# Fitting a nanobody to a winged-helix domain

The problem at this site was how to cover exposed hydrophobic side chains while satisfying the acids, amides and backbone groups around them, since burying a polar group without a partner costs energy. The target was an ArnR1-like winged helix-turn-helix domain-containing protein from unclassified Euryarchaeota, and the binder was a nanobody, numbered here sequentially along its chain. Every structure was computed, and every verdict on binding came from a prediction about the interface, with nothing measured.

Target sequence: MPPRFQSYRQWAEEVAPQLHAALSGEREISPQLPRTEAWLALCLFFGDSPLPLRDVIQMADGIEHAVPNPEEIAWGFLRLRTRGWLVEQEDRYGLTREGRRVIESVVGEGTVLDRMERLEVWTLAHPPPSDE

Starting nanobody: QVQLQESGGGLVQAGDSLRLSCAASGRTLSDYSMGWFRQAPGKEREFVAASGRSTYYADSVKGRFTISRNNAKNTVYLQMNSLKPEDTAVYYCVASSVDFPPGYNTEPLADYWGQGTQVTVSS

The starting design relied mainly on CDR3, which lay across target F46, the helical stretch from D55 to I63, and T111 to L113. From CDR2, binder R53 reached target H65. Each candidate was built on and compared with the reference, the best design up to that point. All swaps were in the binder.

## 1. V98->M

Basically, V98->M pushed predicted binding far downward. In CDR3, V98 had nestled against target G62, I63, V112 and L113, whereas the methionine variant could not be placed reliably. A short, branched side chain probably suited this hydrophobic patch better than a long, flexible one.

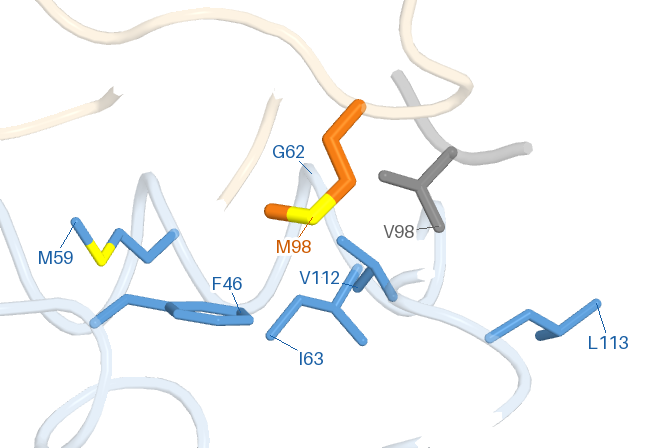
V98->M near target G62, I63, V112 and L113, with the old side chain gray, the new one orange and target residues blue. Here and below, any dashes link polar atoms that lie close in one sampled model; the discussion ignores those that don't recur across predictions.

## 2. R53->E, V98->Y and Y104->T

Given R53->E, V98->Y and Y104->T, the candidate was expected to fall far short of the reference. No dependable pose emerged. The swaps reversed a charge beside target H65, added bulk at the hydrophobic patch and removed the ring lying on target D55. Their effects could not be separated.

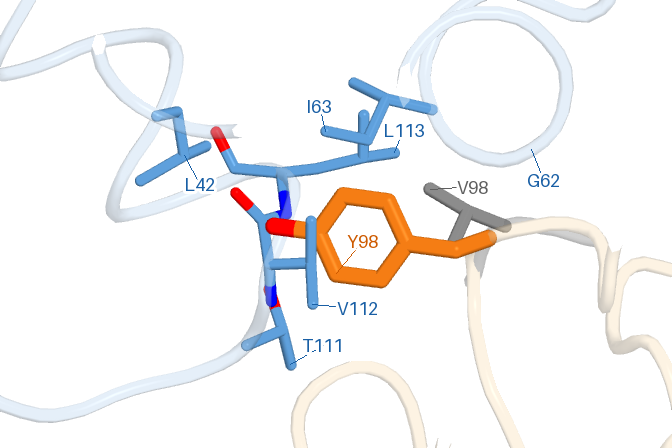
V98->Y laid onto the earlier design's pose, near target G62, I63, V112 and L113.

## 3. L109->V

I'd call L109->V a heavy loser for predicted binding. This CDR3 leucine had touched target F46, M59 and I63, and with valine the binder's position became uncertain. Valine is also hydrophobic, but shorter and branched nearer the backbone, so it may have lacked the reach.

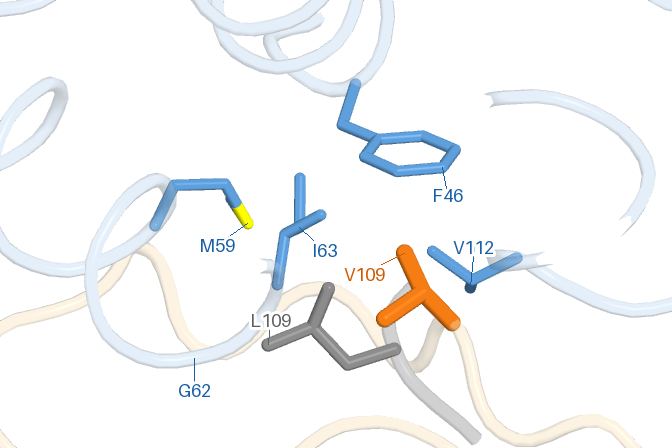
L109->V laid onto the earlier design's pose, near target F46, M59 and I63.

## 4. G103->L, T106->V and D111->E

Next came G103->L, T106->V and D111->E, which gave a much looser predicted binder. Binder G103 and T106 had only grazed target Q58, while D111 had rested on target T111 and hydrogen-bonded to the target's V112 backbone. No trustworthy pose remained. Losing glycine's flexibility, removing a hydroxyl or lengthening the acid could each have disturbed CDR3.

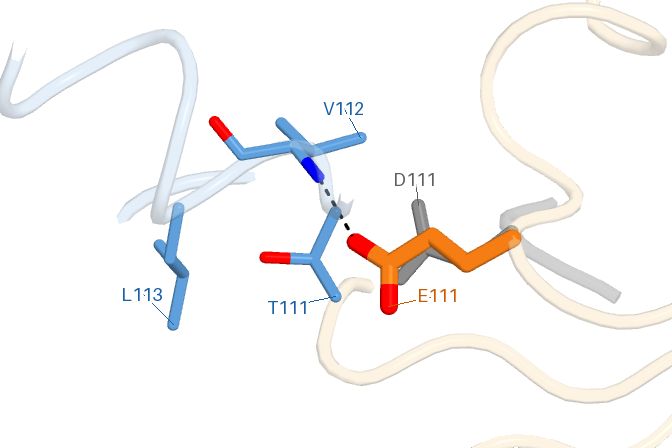
D111->E beside target T111, V112 and L113.

## 5. Y104->F

Taken on its own, Y104->F appeared about neutral for predicted binding. The ring stayed on target D55 and also met M59, while binder V98 lost touch with target G62. The tyrosine hydroxyl seemed dispensable, and the starting design remained the reference.

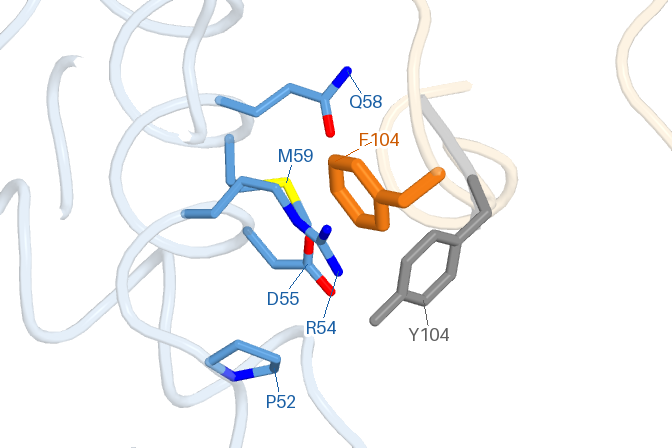
Y104->F near target D55, Q58 and M59.

## 6. P101->S

The P101->S variant was predicted to associate with the target more readily than the reference. Proline had leaned on target Y8, Q58 and G62, with a backbone hydrogen bond to Q58. Serine also bonded to Q58, but in a shifted pose where binder R53 gained a hydrogen bond to the target's D61 backbone. Binder P102 lost its bond to target Q58, and Y104 left target D55.

Serine offers a hydroxyl and a backbone NH, both absent from proline, which plausibly suited this polar stretch of helix. This candidate became the reference.

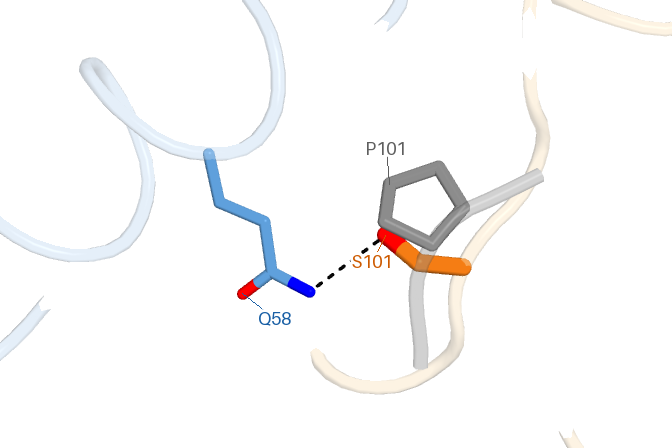
P101->S beside target Q58, with the old binder laid onto the new pose.

## 7. R53->Y, V98->M and P102->N

Basically, R53->Y, V98->M and P102->N together drove predicted binding steeply down. Binder R53 had formed a salt bridge and hydrogen bond with target D61 and touched H65, but tyrosine found no lasting partner. M98 kept valine's contacts, and N102 merely brushed target Q58.

The pose moved, giving binder D99 a salt bridge to target R4 but breaking the bond from binder S101 to target Q58. Methionine was suspect after candidate 1, though blame could not be assigned here.

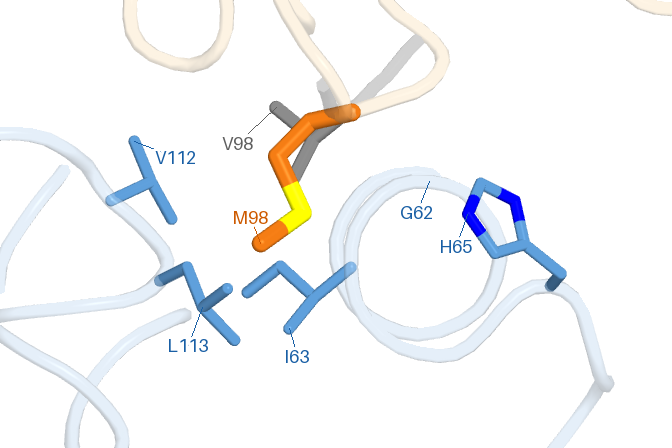
V98->M among target G62, I63, H65, V112 and L113.

## 8. P108->Y

Given P108->Y, the variant was expected to trail the reference by a wide margin. Tyrosine lay against target F46, as proline had. Elsewhere, binder S101 lost its hydrogen bond to target Q58, and binder Y104 left Q58 and met target L51. Replacing proline may have rearranged this version of CDR3 unfavorably.

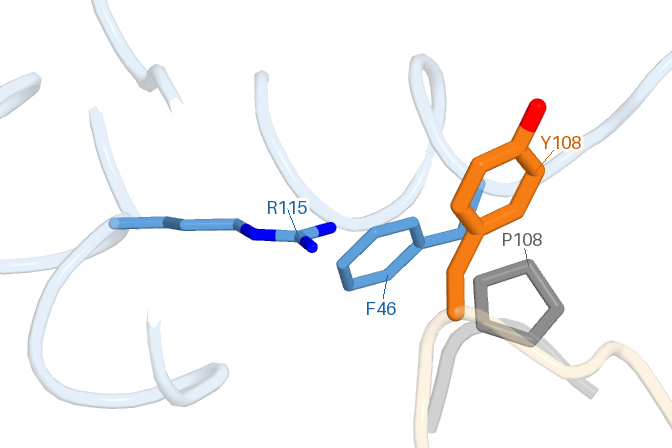
P108->Y near target F46 and R115.

## 9. T106->I

I'd call T106->I a loser for predicted binding. Neither side chain held a steady target contact, and binder S97 even gained a backbone hydrogen bond to target H65. The contacts did not explain the decline; threonine may have helped shape CDR3.

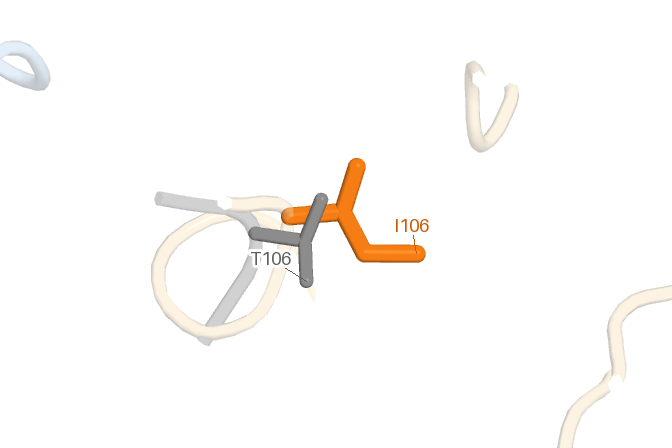
T106->I, with no target residue close enough to be drawn.

## 10. Y56->I, D99->E and L109->I

This candidate carried Y56->I, D99->E and L109->I, and was modelled as a far looser binder. In CDR2, Y56 had skimmed target Q58. Binder D99 had made a backbone-to-backbone hydrogen bond with target G62, and L109 had touched target F46. No convincing pose survived. Isoleucine branches early, like the valine in candidate 3, but the other swaps clouded that comparison.

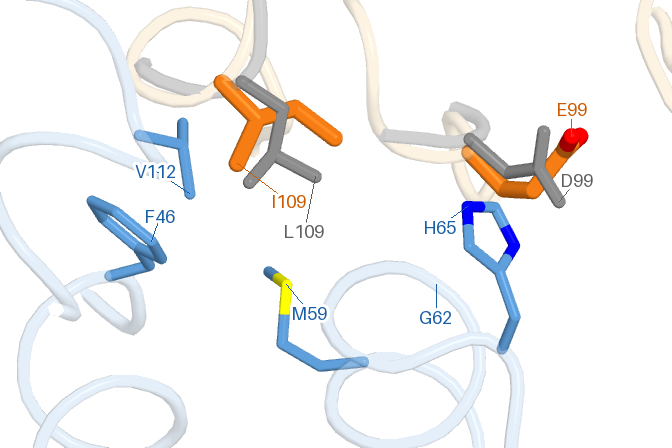
L109->I and D99->E near target F46, M59, G62 and H65.

## 11. Y104->P

Taken on its own, Y104->P appeared to disfavor binding in the prediction. Tyrosine had covered target Q58 and M59, whereas proline sat on D55. Binder S101 and L109 picked up contacts with target Q58 and M59, respectively, but apparently did not make up for the missing ring.

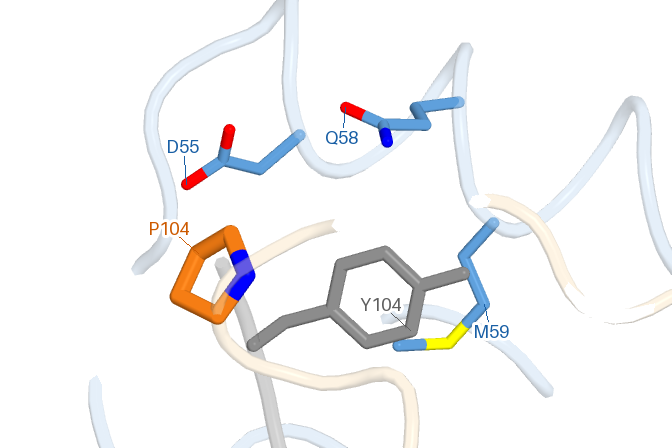
Y104->P near target D55, Q58 and M59.

## 12. D99->N

With D99->N, the binder was predicted to associate less readily than the reference. Asparagine kept the packing and backbone hydrogen bond at target G62, but the pose shifted. Binder S101 traded its bond to the target's Q58 side chain for one to that residue's backbone, and Y104 left target Q58. New bonds from binder S97 and P102 did not offset the decline, whose cause remained unclear.

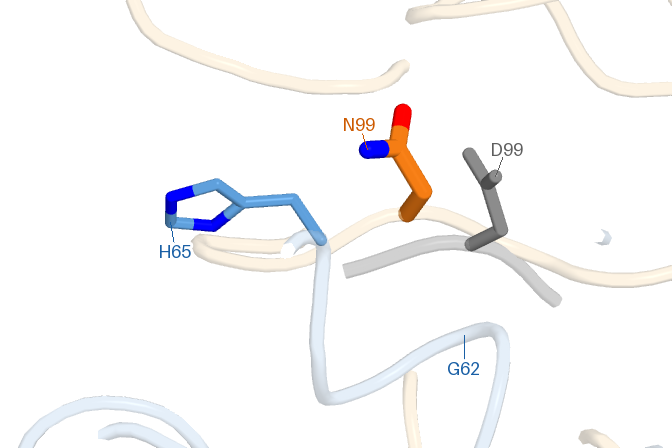
D99->N beside target G62 and H65.

## 13. R53->K, Y104->P and P108->Y

Basically, R53->K, Y104->P and P108->Y together pushed predicted binding upward. Lysine gave up arginine's bonds to target D61 and only brushed H65. Binder P104 sat on target D55 instead of Q58 and M59, while Y108 covered target F46 and G47. Binder D99 gained a hydrogen bond to target H65, and P102 regained its backbone bond to target Q58.

Both CDR3 swaps had hurt individually, and lysine was never tested alone, so the credit belonged to the combination. Relocating a proline may have reshaped the loop. This candidate became the reference, carrying all three swaps along with S101.

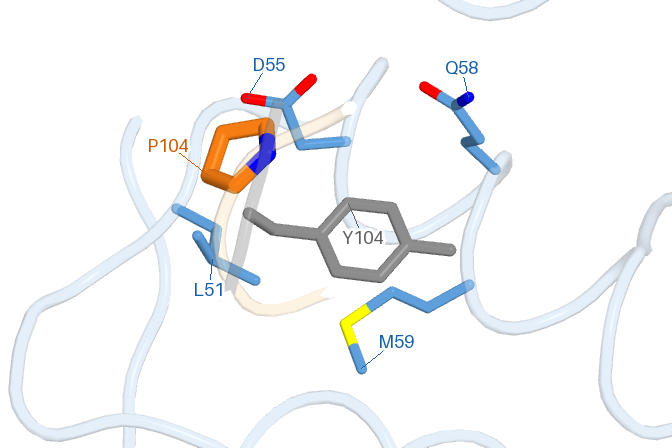
Y104->P near target L51, D55, Q58 and M59.

## 14. P104->R

Given P104->R, the candidate was expected to fall well below the reference. Arginine might seem a natural partner for target D55, yet it only grazed D55 and Q58, where proline had packed against D55. Binder P102 and N105 lost hydrogen bonds to target Q58 and F46, respectively. Proline's rigidity had probably supported this loop arrangement.

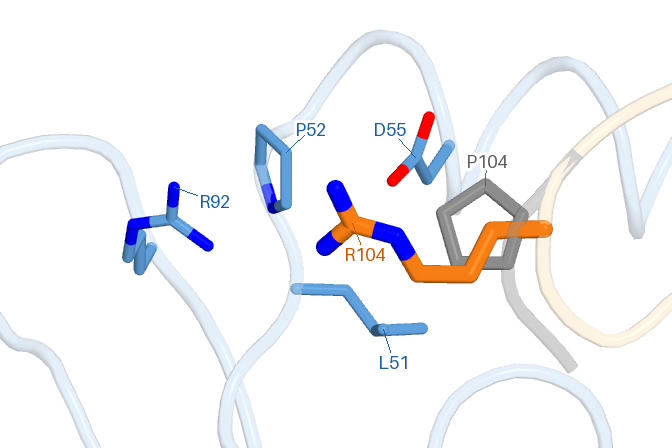
P104->R near target L51, P52, D55 and R92.

## 15. D99->N

I'd call D99->N, on the current reference, a winner for predicted binding. Asparagine kept the backbone pairing with target G62 and added a side-chain hydrogen bond to that backbone, while still touching target H65 without bonding to it. Binder S97 gained a bond to target T111, although P102 and N105 lost theirs to the target.

An amide can donate to a backbone carbonyl, which a charged aspartate cannot. The extra bond had not appeared in candidate 12, so the benefit probably depended on how the loop was held. This candidate became the reference.

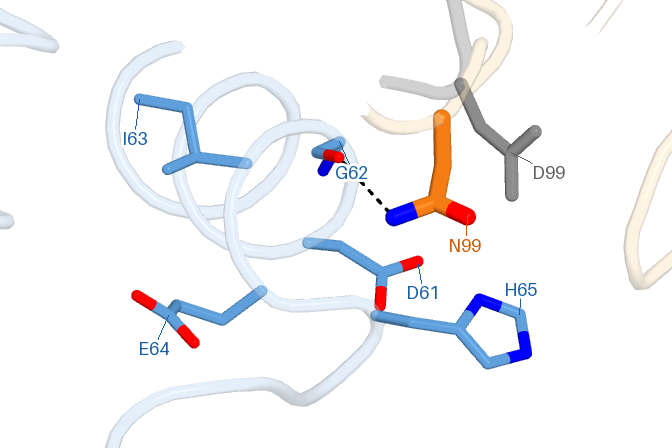
D99->N beside target D61, G62, I63, E64 and H65.

## 16. V98->F

Here the swap was V98->F, and the result was a much looser predicted binder. Valine had fitted against target G62, I63, V112 and L113, but phenylalanine left the pose unresolved. Like methionine and tyrosine, it was probably too large for a comfortable fit.

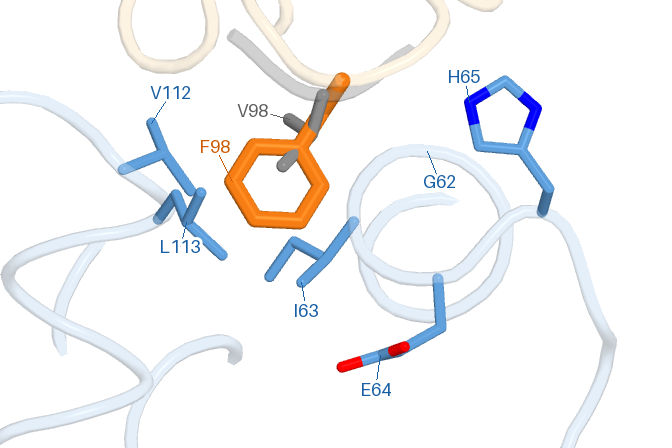
V98->F among target G62, I63, V112 and L113.

## 17. T106->N

Taken on its own, T106->N appeared to weaken predicted binding sharply. Threonine had lightly touched target Q58, and asparagine just reached M59. Despite gains elsewhere, binder S97, N99 and S101 lost hydrogen bonds to target T111, G62 and Q58, respectively. With hydrophobic and polar replacements both faring worse, an indirect role in loop shape seemed likely.

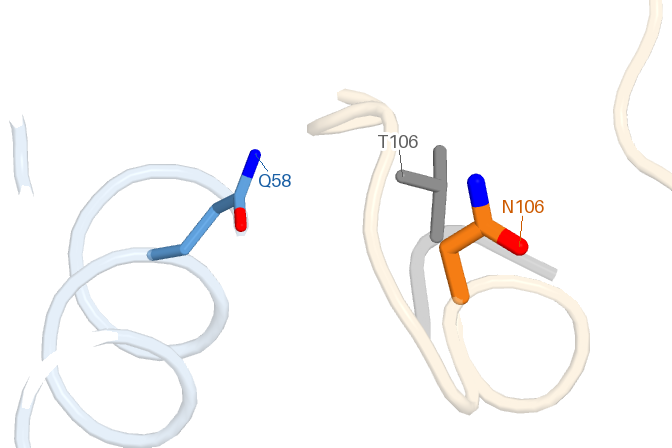
T106->N near target Q58.

## 18. S54->T, Y108->V and D111->E

The variant with S54->T, Y108->V and D111->E was predicted to associate far less readily than the reference. The contacts at these positions changed little: T54 in CDR2 still grazed target H65, V108 touched target F46, and E111 kept the bond to the target's V112 backbone. However, binder S97 lost its bonds to target T111 and L113, and N99 lost its side-chain bond to target G62. No single swap could be blamed.

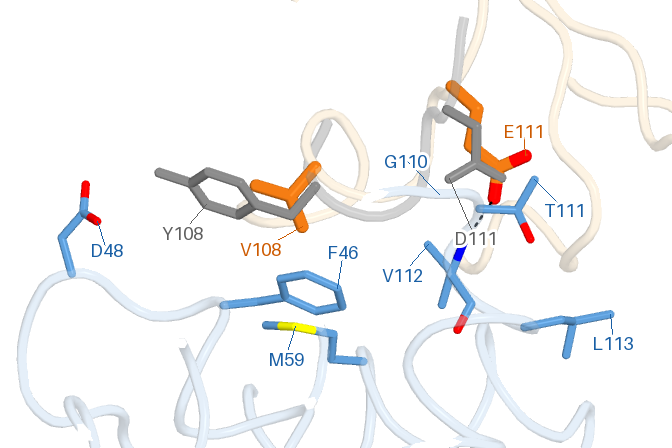
D111->E and Y108->V near target F46, T111, V112 and L113.

## What this target wanted

The best design was candidate 15, carrying R53->K, D99->N, P101->S, Y104->P and P108->Y. Its interface was modelled with confidence, and its predicted binding was far better than the start's.

Final sequence: QVQLQESGGGLVQAGDSLRLSCAASGRTLSDYSMGWFRQAPGKEREFVAASGKSTYYADSVKGRFTISRNNAKNTVYLQMNSLKPEDTAVYYCVASSVNFSPGPNTEYLADYWGQGTQVTVSS

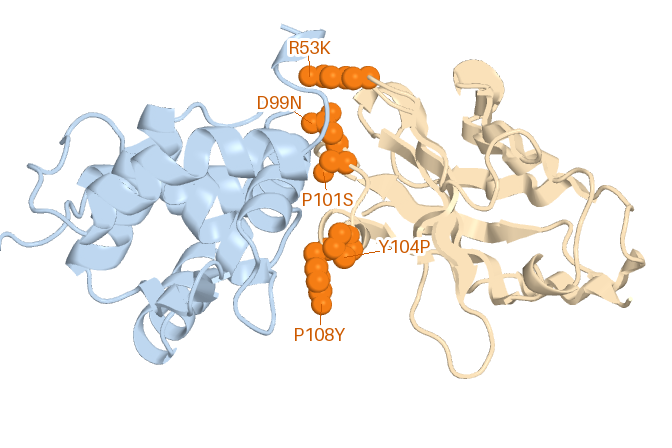
The whole final complex, with the target pale blue, the binder pale orange and side chains that differ from the start as orange spheres.

The predictions favored compact valine at binder position 98, against target G62, I63, V112 and L113, and leucine at 109, finally against target M59 and G62. Around these, they favored small polar side chains: S101 bonding to target Q58 and, in the final loop, N99 bonding to the target's G62 backbone. Binder S97 and D111 held the target's T111 to L113 stretch, though neither was varied alone.

Binder K53 by target H65, P104 on target D55 and Y108 on target F46 were favored only as a set. The predictions argued against enlarging V98, shortening L109, putting arginine at 104, or replacing T106 despite its scant contact. Above all, they favored a CDR3 whose residues suited one another, since the same swap could hurt in one loop and help in another.